# Side chains at the interface of an antibody Fv and HigA

The target is a bacterial addiction module antidote protein of the HigA family.

Target sequence: MAHDLIELSTPGEVLKEEFLDPLGITSYALAKAIFVDPPRIASIIKGSRKITADTALRFSRFFGNSAGFWMNMQTRYDLETQEEEKHEDLSKIHLYHTAS

Starting antibody Fv, with VH and VL each numbered sequentially: VH: EVQLVQSGAEVKKPGESLKISCKGSGYTFTYFGIAWVRQMPGKGLEWMGMIDPYIGLIRYSPSFQGQVTISADKSITTAYLQWSSLKASDTAMYYCARYRTKGGIALDYWGQGTLVTVSS VL: DIVMTQTPLSSPVTLGQPASISCRSSQSIVDSDGVIALSWLQQRPGQPPRLLIYKLSNRFSGVPDRFSGSGAGTDFTLKISRVEAEDVGVYYCMQALFYPWTFGGGTKVEIK

Here is the predicted structure of the unmutated complex.
Amino acid sequence: MAHDLIELSTPGEVLKEEFLDPLGITSYALAKAIFVDPPRIASIIKGSRKITADTALRFSRFFGNSAGFWMNMQTRYDLETQEEEKHEDLSKIHLYHTAS
Amino acid sequence: EVQLVQSGAEVKKPGESLKISCKGSGYTFTYFGIAWVRQMPGKGLEWMGMIDPYIGLIRYSPSFQGQVTISADKSITTAYLQWSSLKASDTAMYYCARYRTKGGIALDYWGQGTLVTVSS
Amino acid sequence: DIVMTQTPLSSPVTLGQPASISCRSSQSIVDSDGVIALSWLQQRPGQPPRLLIYKLSNRFSGVPDRFSGSGAGTDFTLKISRVEAEDVGVYYCMQALFYPWTFGGGTKVEIK
């Protein structure tokens, strides 16, 4: 079905769709509450800025989930995105000791 | 085709534990969340909570927080609803339903339901 | 919690005539992108619910075009242009924008 074409969410989309919107929190209010500049949050939501350890720790304090939740999500997204983008280059790398 | 198949009806006594299941098929399990909905006999629908199996996010309705545990095993495309100690007031029909994890949320496909009867 | 209030509680309708079901939210359910997170479900007797309408007015796959959704502000309406025998059941509105997600109390449609 056409509307079932939802792809994997970026970390920023998860922040917006599953945290901010359902809790009625604006990105500006979040930035103020965790003492960061509003452009940081806006850029994360747009997907132009990744969630760093500093940001993950602040999100953890505010939302109450672990900092690992945010870091694991960002890491998984980065790995999946890079694997697809760089597949041809990565396929040229040989496993250490497999060719004995 | 998308299907949500739930485990069979249960008859239990107060104080017993129970874990019911919802297996998704016909779609990429991690692209959608699973919500649990209770319908007490002759009553309407109540959202109990949800799980986004890709990121591991779990949310509970305040009415059910601490009363049930929601989980999933994405390797077998299955979500679970679990009680550690059932009460007679837990007698109800329990549905699982799929929701999109992105954009306007709706419960698009529903399981057939699991009837749980708790009586002494 | 957002309260979803449905009227009427019961709607007996002559076969082939229109039916109209109202739902009111206790506050706005518009997300930050302007999307109205309202859906309509149908529960036929002895069956699980099924999705009819999502995002206020979009028909879900396989739903007949005699079903339509509309609304403004906090007032929403499901219309059935020509009620058929298979339309008997209970209809629920639902908001899934704010936690906890909440349903209306239901409207029973029956043929008189």

All structures and binding outcomes here come from a structure prediction model, and none has been measured.

## The CDR3 loops and target Glu18

What does VH Y99R mean for binding? VH Tyr99, in CDR-H3, only grazes the target's Glu18. The prediction is greatly enhanced binding over the starting design.

The arginine forms a salt bridge with Glu18, which also gains a hydrogen bond from VL Tyr99 and no longer sits close to the negative charge of VH Asp52. Giving this carboxylate a positive partner probably explains the gain. The change is kept, and this mutant becomes the baseline, the design on which further changes are made and judged.

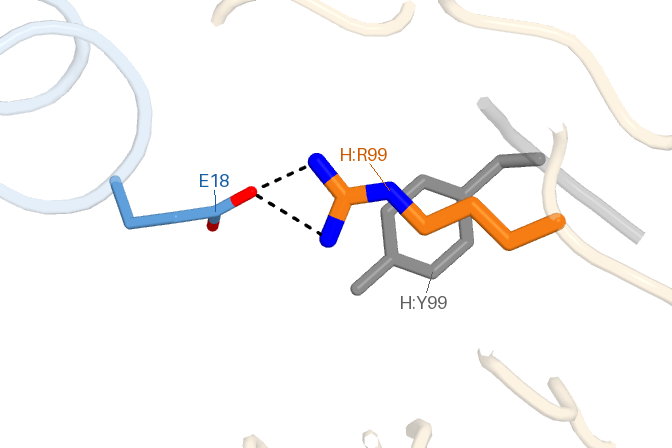
VH Y99R beside target Glu18, with the old side chain in gray, the new one in orange and the target in blue. Throughout, dashed lines are the polar contacts of just the one model drawn; the description keeps to bonds found in a majority of the models.

How would VL Y99E alter the interaction? This CDR-L3 tyrosine hydrogen-bonds to target Glu18 and rests against Pro22. The change is predicted to weaken binding severely. Glutamate keeps neither contact and brings its own negative charge close to Glu18, so repulsion likely compounds the loss of the ring. The baseline keeps its tyrosine.

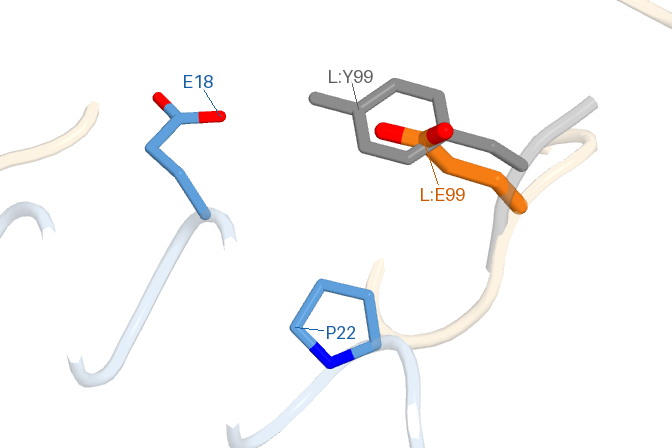
VL Y99E with target Glu18 and Pro22.

## CDR-H2 and CDR-L1

Does VH R59K make a better binder? VH Arg59, in CDR-H2, donates a hydrogen bond to the backbone of target Glu18. No, the model predicts a worse one. Lysine preserves the charge but finds no lasting contact, which suggests that the reach and hydrogen-bonding geometry of arginine's guanidinium group matter here. Arginine stays.

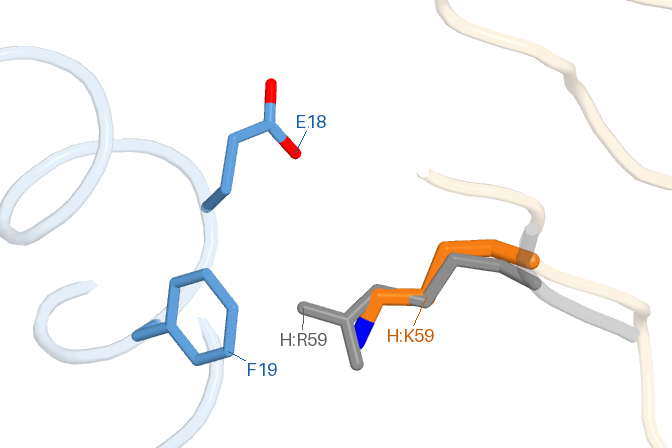
VH R59K with target Glu18 and Phe19.

What is the consequence of VL V35I? VL Val35 lies in CDR-L1 and has no consistent contact with the target. Predicted binding is essentially unaltered. Isoleucine does not engage the target either, and although some VH contacts rearrange, the extra carbon seems to have nothing to offer. The change is set aside.

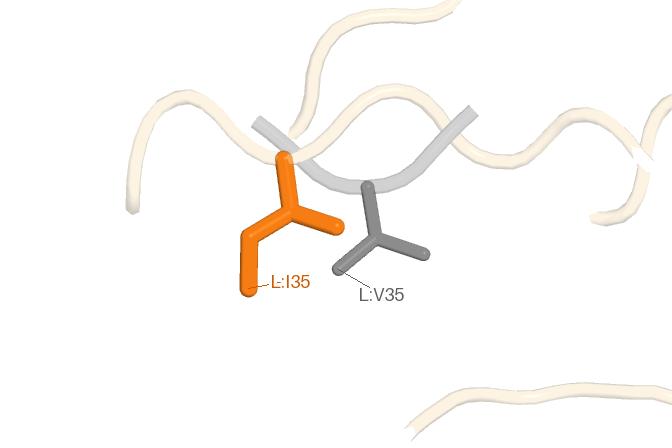
VL V35I, with no target residue near enough to draw.

How would VH R59F affect the interaction? It puts an aromatic ring in place of the arginine that bonds to the target's Glu18 backbone. Binding is expected to be much weaker, and the model cannot place this mutant on the target reliably. Phenylalanine lacks both the hydrogen-bond donors and the charge, which may be why it fares worse than lysine. The baseline stands.

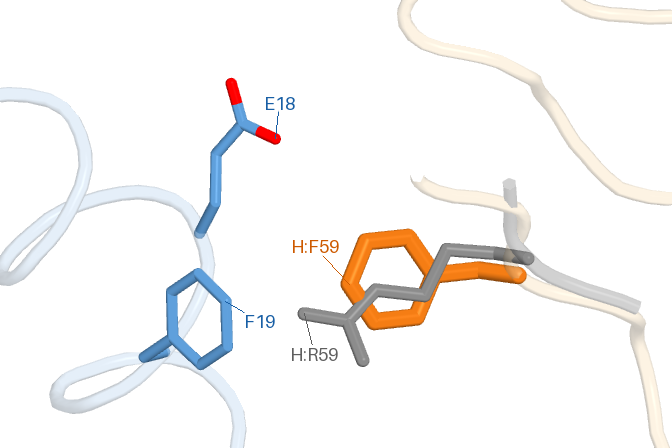
VH R59F with target Glu18 and Phe19.

Does VH L57K improve the binder? VH Leu57, also in CDR-H2, lies against target Glu18 and Phe69. No, it is predicted to be far worse. No dependable bound structure emerges, so the reason is tentative: lysine might seem a match for Glu18, but burying its charge beside Phe69 could cost more than a salt bridge returns. Leucine is retained.

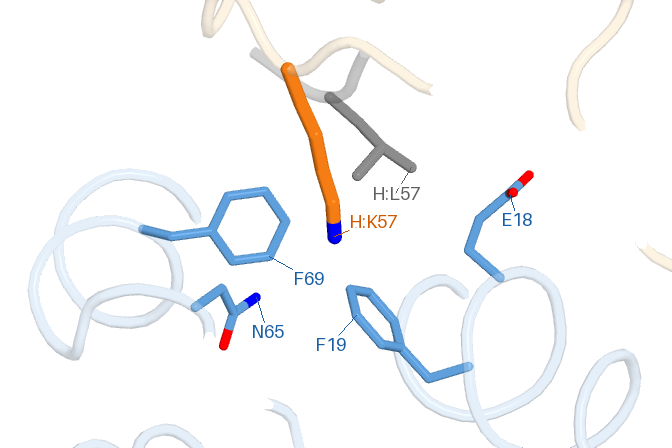
VH L57K laid onto the baseline's pose, with target Glu18, Phe19, Asn65 and Phe69.

## Around target Pro22 and the N-terminal stretch

What does VL F98K do to binding? VL Phe98, in CDR-L3, leans on target Pro22. Computed binding stays about the same. Lysine touches Pro22 too, so its methylene groups can apparently stand in for the ring. The change is not carried forward.

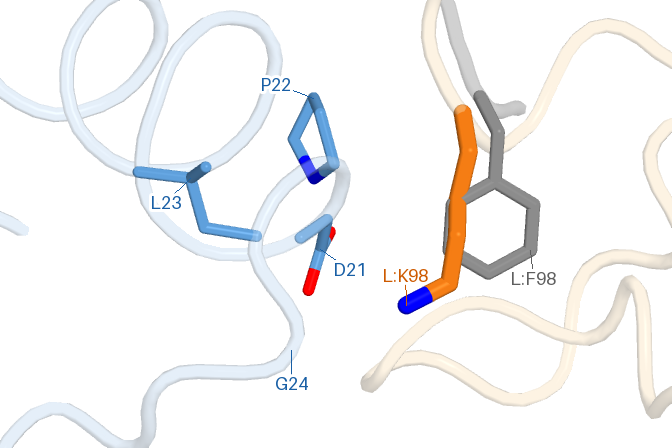
VL F98K with target Asp21, Pro22, Leu23 and Gly24.

How would VH T28I change the interaction? VH Thr28, in CDR-H1, just brushes target Asp4. The prediction is that it would make little difference. Isoleucine has no persistent contact, and the one it gives up is probably too marginal to matter. The baseline keeps threonine.

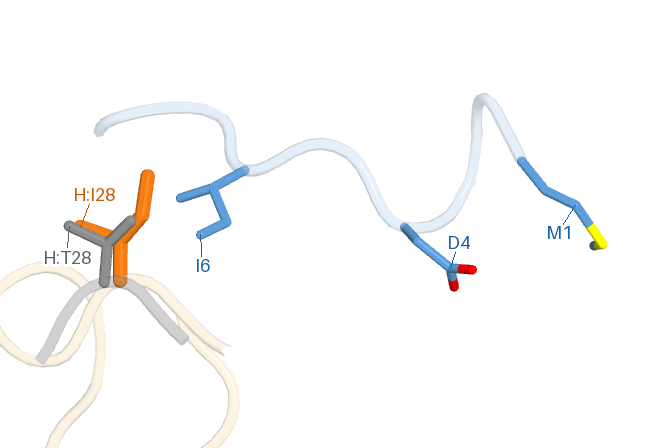
VH T28I with target Met1, Asp4 and Ile6.

Is the VL Y99N mutant a better binder? Here a small neutral amide replaces the tyrosine that links target Glu18 and Pro22. No, it is modelled as a worse one, and is dropped. Asparagine holds on to neither residue, probably because it is too short. The penalty is milder than with glutamate, consistent with lost contacts hurting both mutants and a negative charge adding further harm.

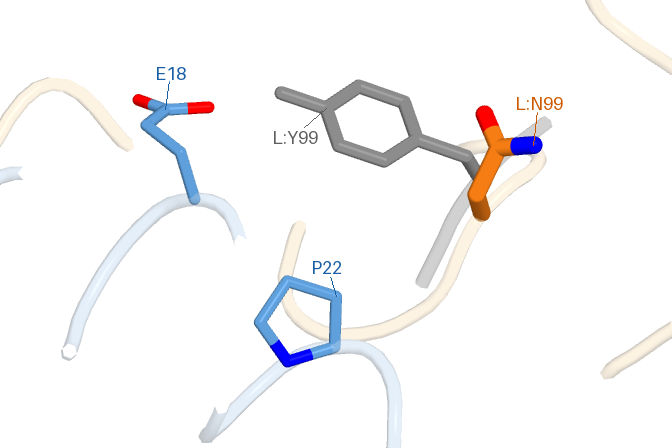
VL Y99N with target Glu18 and Pro22.

What follows from VH Y31N? In this baseline, VH Tyr31 of CDR-H1 sits against target Leu8. Predicted binding is about unchanged. Asparagine instead hydrogen-bonds to the backbone of target Glu7, so a polar contact appears to make up for a nonpolar one. Tyrosine remains in the baseline.

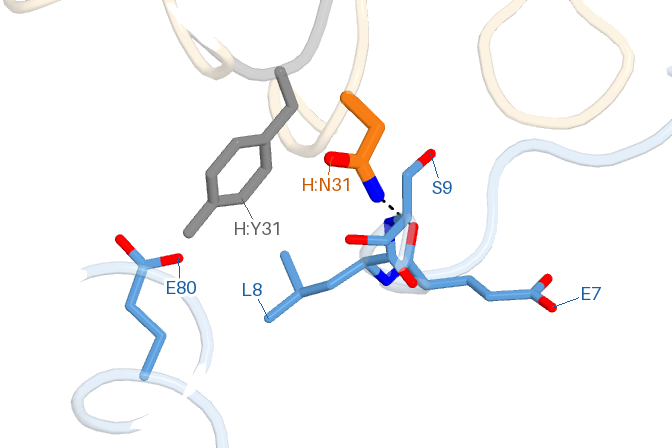
VH Y31N with target Glu7, Leu8, Ser9 and Glu80.

## Along the target helix from Lys16 to Asp21

How would VL S32E alter the interaction? VL Ser32, in CDR-L1, hydrogen-bonds to target Lys16 and Asp21. The model expects the change to weaken it.

The Fv shifts on the target, and the glutamate ends up touching target Thr26 and hydrogen-bonding to the side chain and backbone of Ser27. VH Tyr54 and VH Ile55 lose contacts, while CDR-H1 picks some up. A longer, acidic side chain probably cannot occupy serine's place beside Asp21. Serine stays.

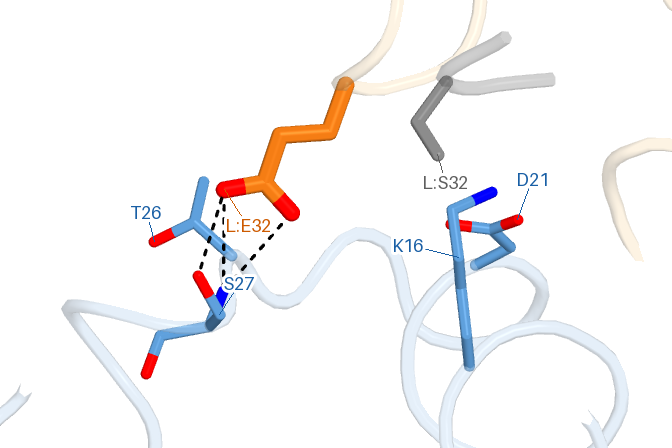
VL S32E with target Lys16, Asp21, Thr26 and Ser27.

Does VH T101R make a better binder? VH Thr101 sits in CDR-H3 without any regular partner on the target. Yes, the prediction says it does.

Arginine hydrogen-bonds to target Ser9 and lies along Glu17 and Glu18, forming salt bridges with both. CDR-H1 gains some contacts and CDR-H2 loses some. The likeliest reason for the improvement is that a long, positive side chain reaches an acidic patch that threonine cannot. This mutant, carrying VH Y99R and VH T101R, is the new baseline.

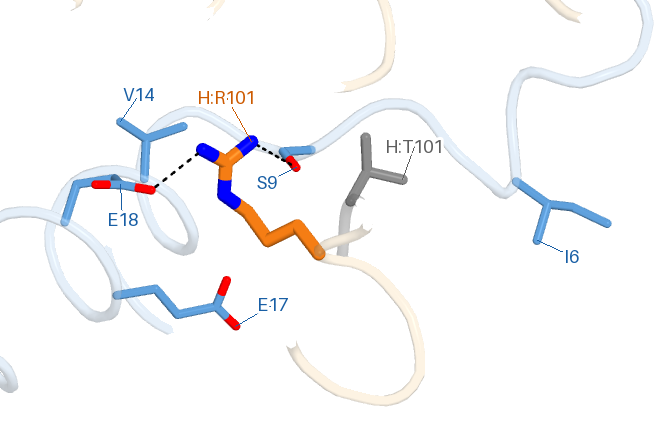
VH T101R with target Ile6, Ser9, Val14, Glu17 and Glu18.

What is the effect of VL V35I on this baseline? VL Val35 still has no stable contact with the target. Computed binding is again about the same. Isoleucine remains unengaged, so a slightly larger nonpolar group here seems irrelevant in either background. Valine is kept.

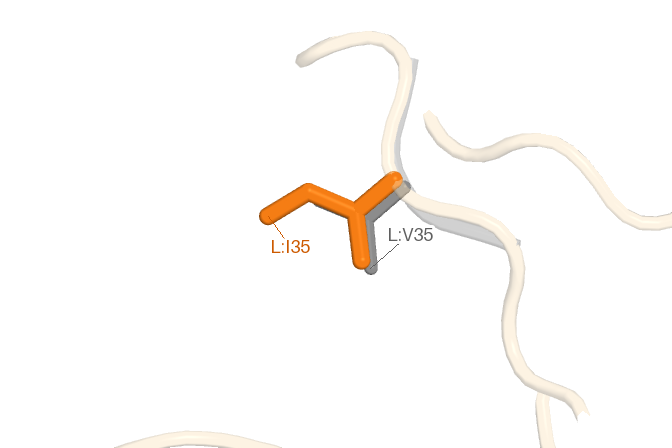
VL V35I on the updated baseline, with no target residue close enough to show.

How would VL A37K affect the interaction? VL Ala37, in CDR-L1, has only a methyl group and makes no sustained contact with the target. The change is predicted to strengthen binding.

Lysine forms a salt bridge with target Glu17, while VH Arg101 gives up its own bridge to that residue and settles against Ser9. Supplying Glu17 with a separate positive partner plausibly outweighs the like charges that now sit close together: VL Asp31 near Glu17, and VH Lys74 near target Arg76. VL A37K joins the baseline.

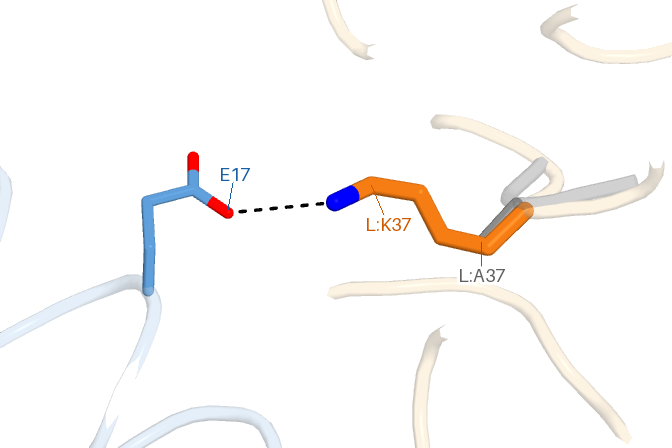
VL A37K with target Glu17.

## Nonpolar contacts of VH, and target Lys16

Does VH Y31M improve the binder? By now VH Tyr31 touches target Asp4, Leu5 and Leu8 and hydrogen-bonds to Glu80. No, the modelled binding is worse.

Methionine keeps only the Leu8 contact, and nearby VH Thr28 and VH Phe32 lose their packing against the target's N-terminal stretch. The tyrosine is more engaged here than in the baseline that tolerates asparagine, which may explain why replacing it now carries a cost. It stays in place.

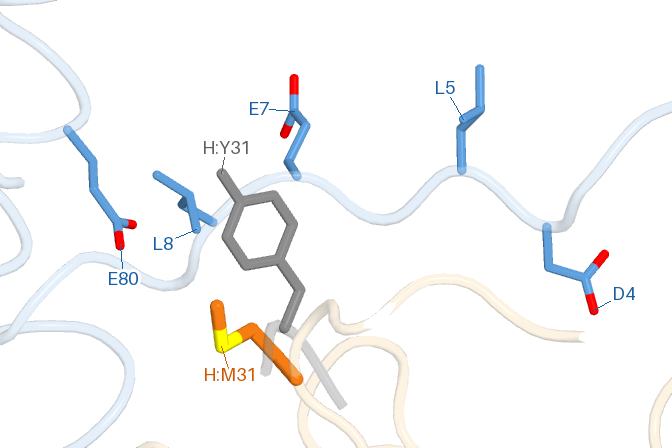
VH Y31M with target Asp4, Leu5, Glu7, Leu8 and Glu80.

What does VH I55V mean for binding? VH Ile55, in CDR-H2, nestles among target Val14, Phe69 and Met73. Predicted binding is largely unaltered. The shorter valine loses Val14 but still meets Phe69 and Met73, apparently covering enough of this hydrophobic patch. The baseline retains isoleucine.

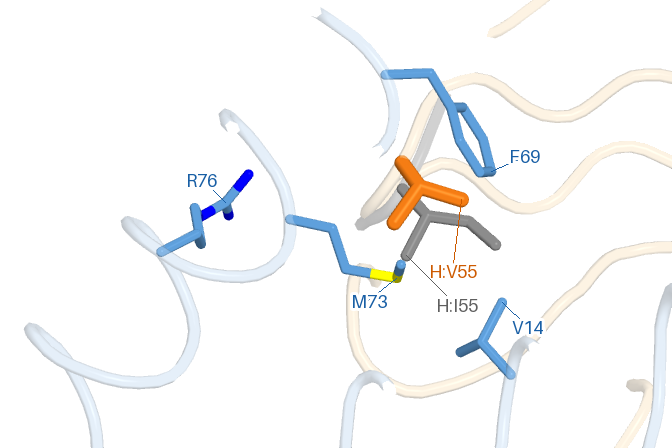
VH I55V with target Val14, Phe69, Met73 and Arg76.

How would VL D33E change the interaction? VL Asp33, in CDR-L1, forms a salt bridge with target Lys16. By the model's estimate, it likely wouldn't change it. Glutamate keeps the bridge and adds some packing against Lys16, while VH Arg59 loses a salt bridge to target Glu18. Either length of acid seems to serve, and the change is not adopted.

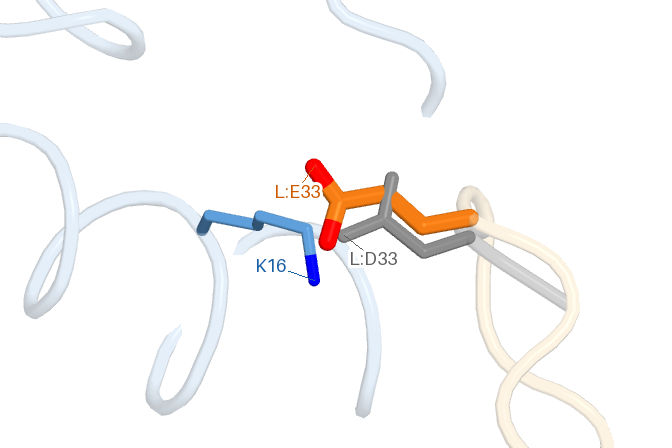
VL D33E with target Lys16.

## The interface as a whole

The best design in the series combines VH Y99R, VH T101R and VL A37K. It is predicted to bind far better than the starting design, and its interface is modelled with confidence.

Final sequence: VH: EVQLVQSGAEVKKPGESLKISCKGSGYTFTYFGIAWVRQMPGKGLEWMGMIDPYIGLIRYSPSFQGQVTISADKSITTAYLQWSSLKASDTAMYYCARRRRKGGIALDYWGQGTLVTVSS VL: DIVMTQTPLSSPVTLGQPASISCRSSQSIVDSDGVIKLSWLQQRPGQPPRLLIYKLSNRFSGVPDRFSGSGAGTDFTLKISRVEAEDVGVYYCMQALFYPWTFGGGTKVEIK

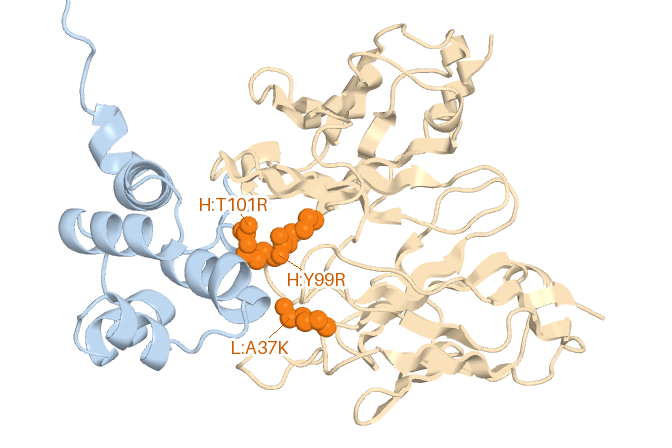
The final complex, with the target in pale blue, the binder in pale orange and the side chains that differ from the start as orange spheres.

Above all, the predictions favor long, positive side chains facing the target's Glu17 and Glu18. Arginine at VH 99 brings the largest predicted gain, with further gains from arginine at VH 101 and lysine at VL 37. Around them, the model prefers arginine at VH 59 for the Glu18 backbone, tyrosine at VL 99 to span Glu18 and Pro22, and a small, polar serine at VL 32 beside Asp21.

Nonpolar contacts accompany this charged center. Leucine is favored over lysine at VH 57, and either isoleucine or valine at VH 55 suits target Phe69 and Met73. In the final background, tyrosine at VH 31 does better than methionine against the target's N-terminal stretch. There is more freedom at VH 28, VL 35 and VL 98, at least for the changes tried, and either acid at VL 33 can pair with target Lys16.

The predictions argue against glutamate at VL 99 or VL 32, both close to target carboxylates, and against trading VL Tyr99 for a short side chain or VH Arg59 for phenylalanine. They also discourage lysine at VH 57 and VH 59: even on this acidic surface, a positive charge appears to help only where it can reach a partner and displaces no useful contact.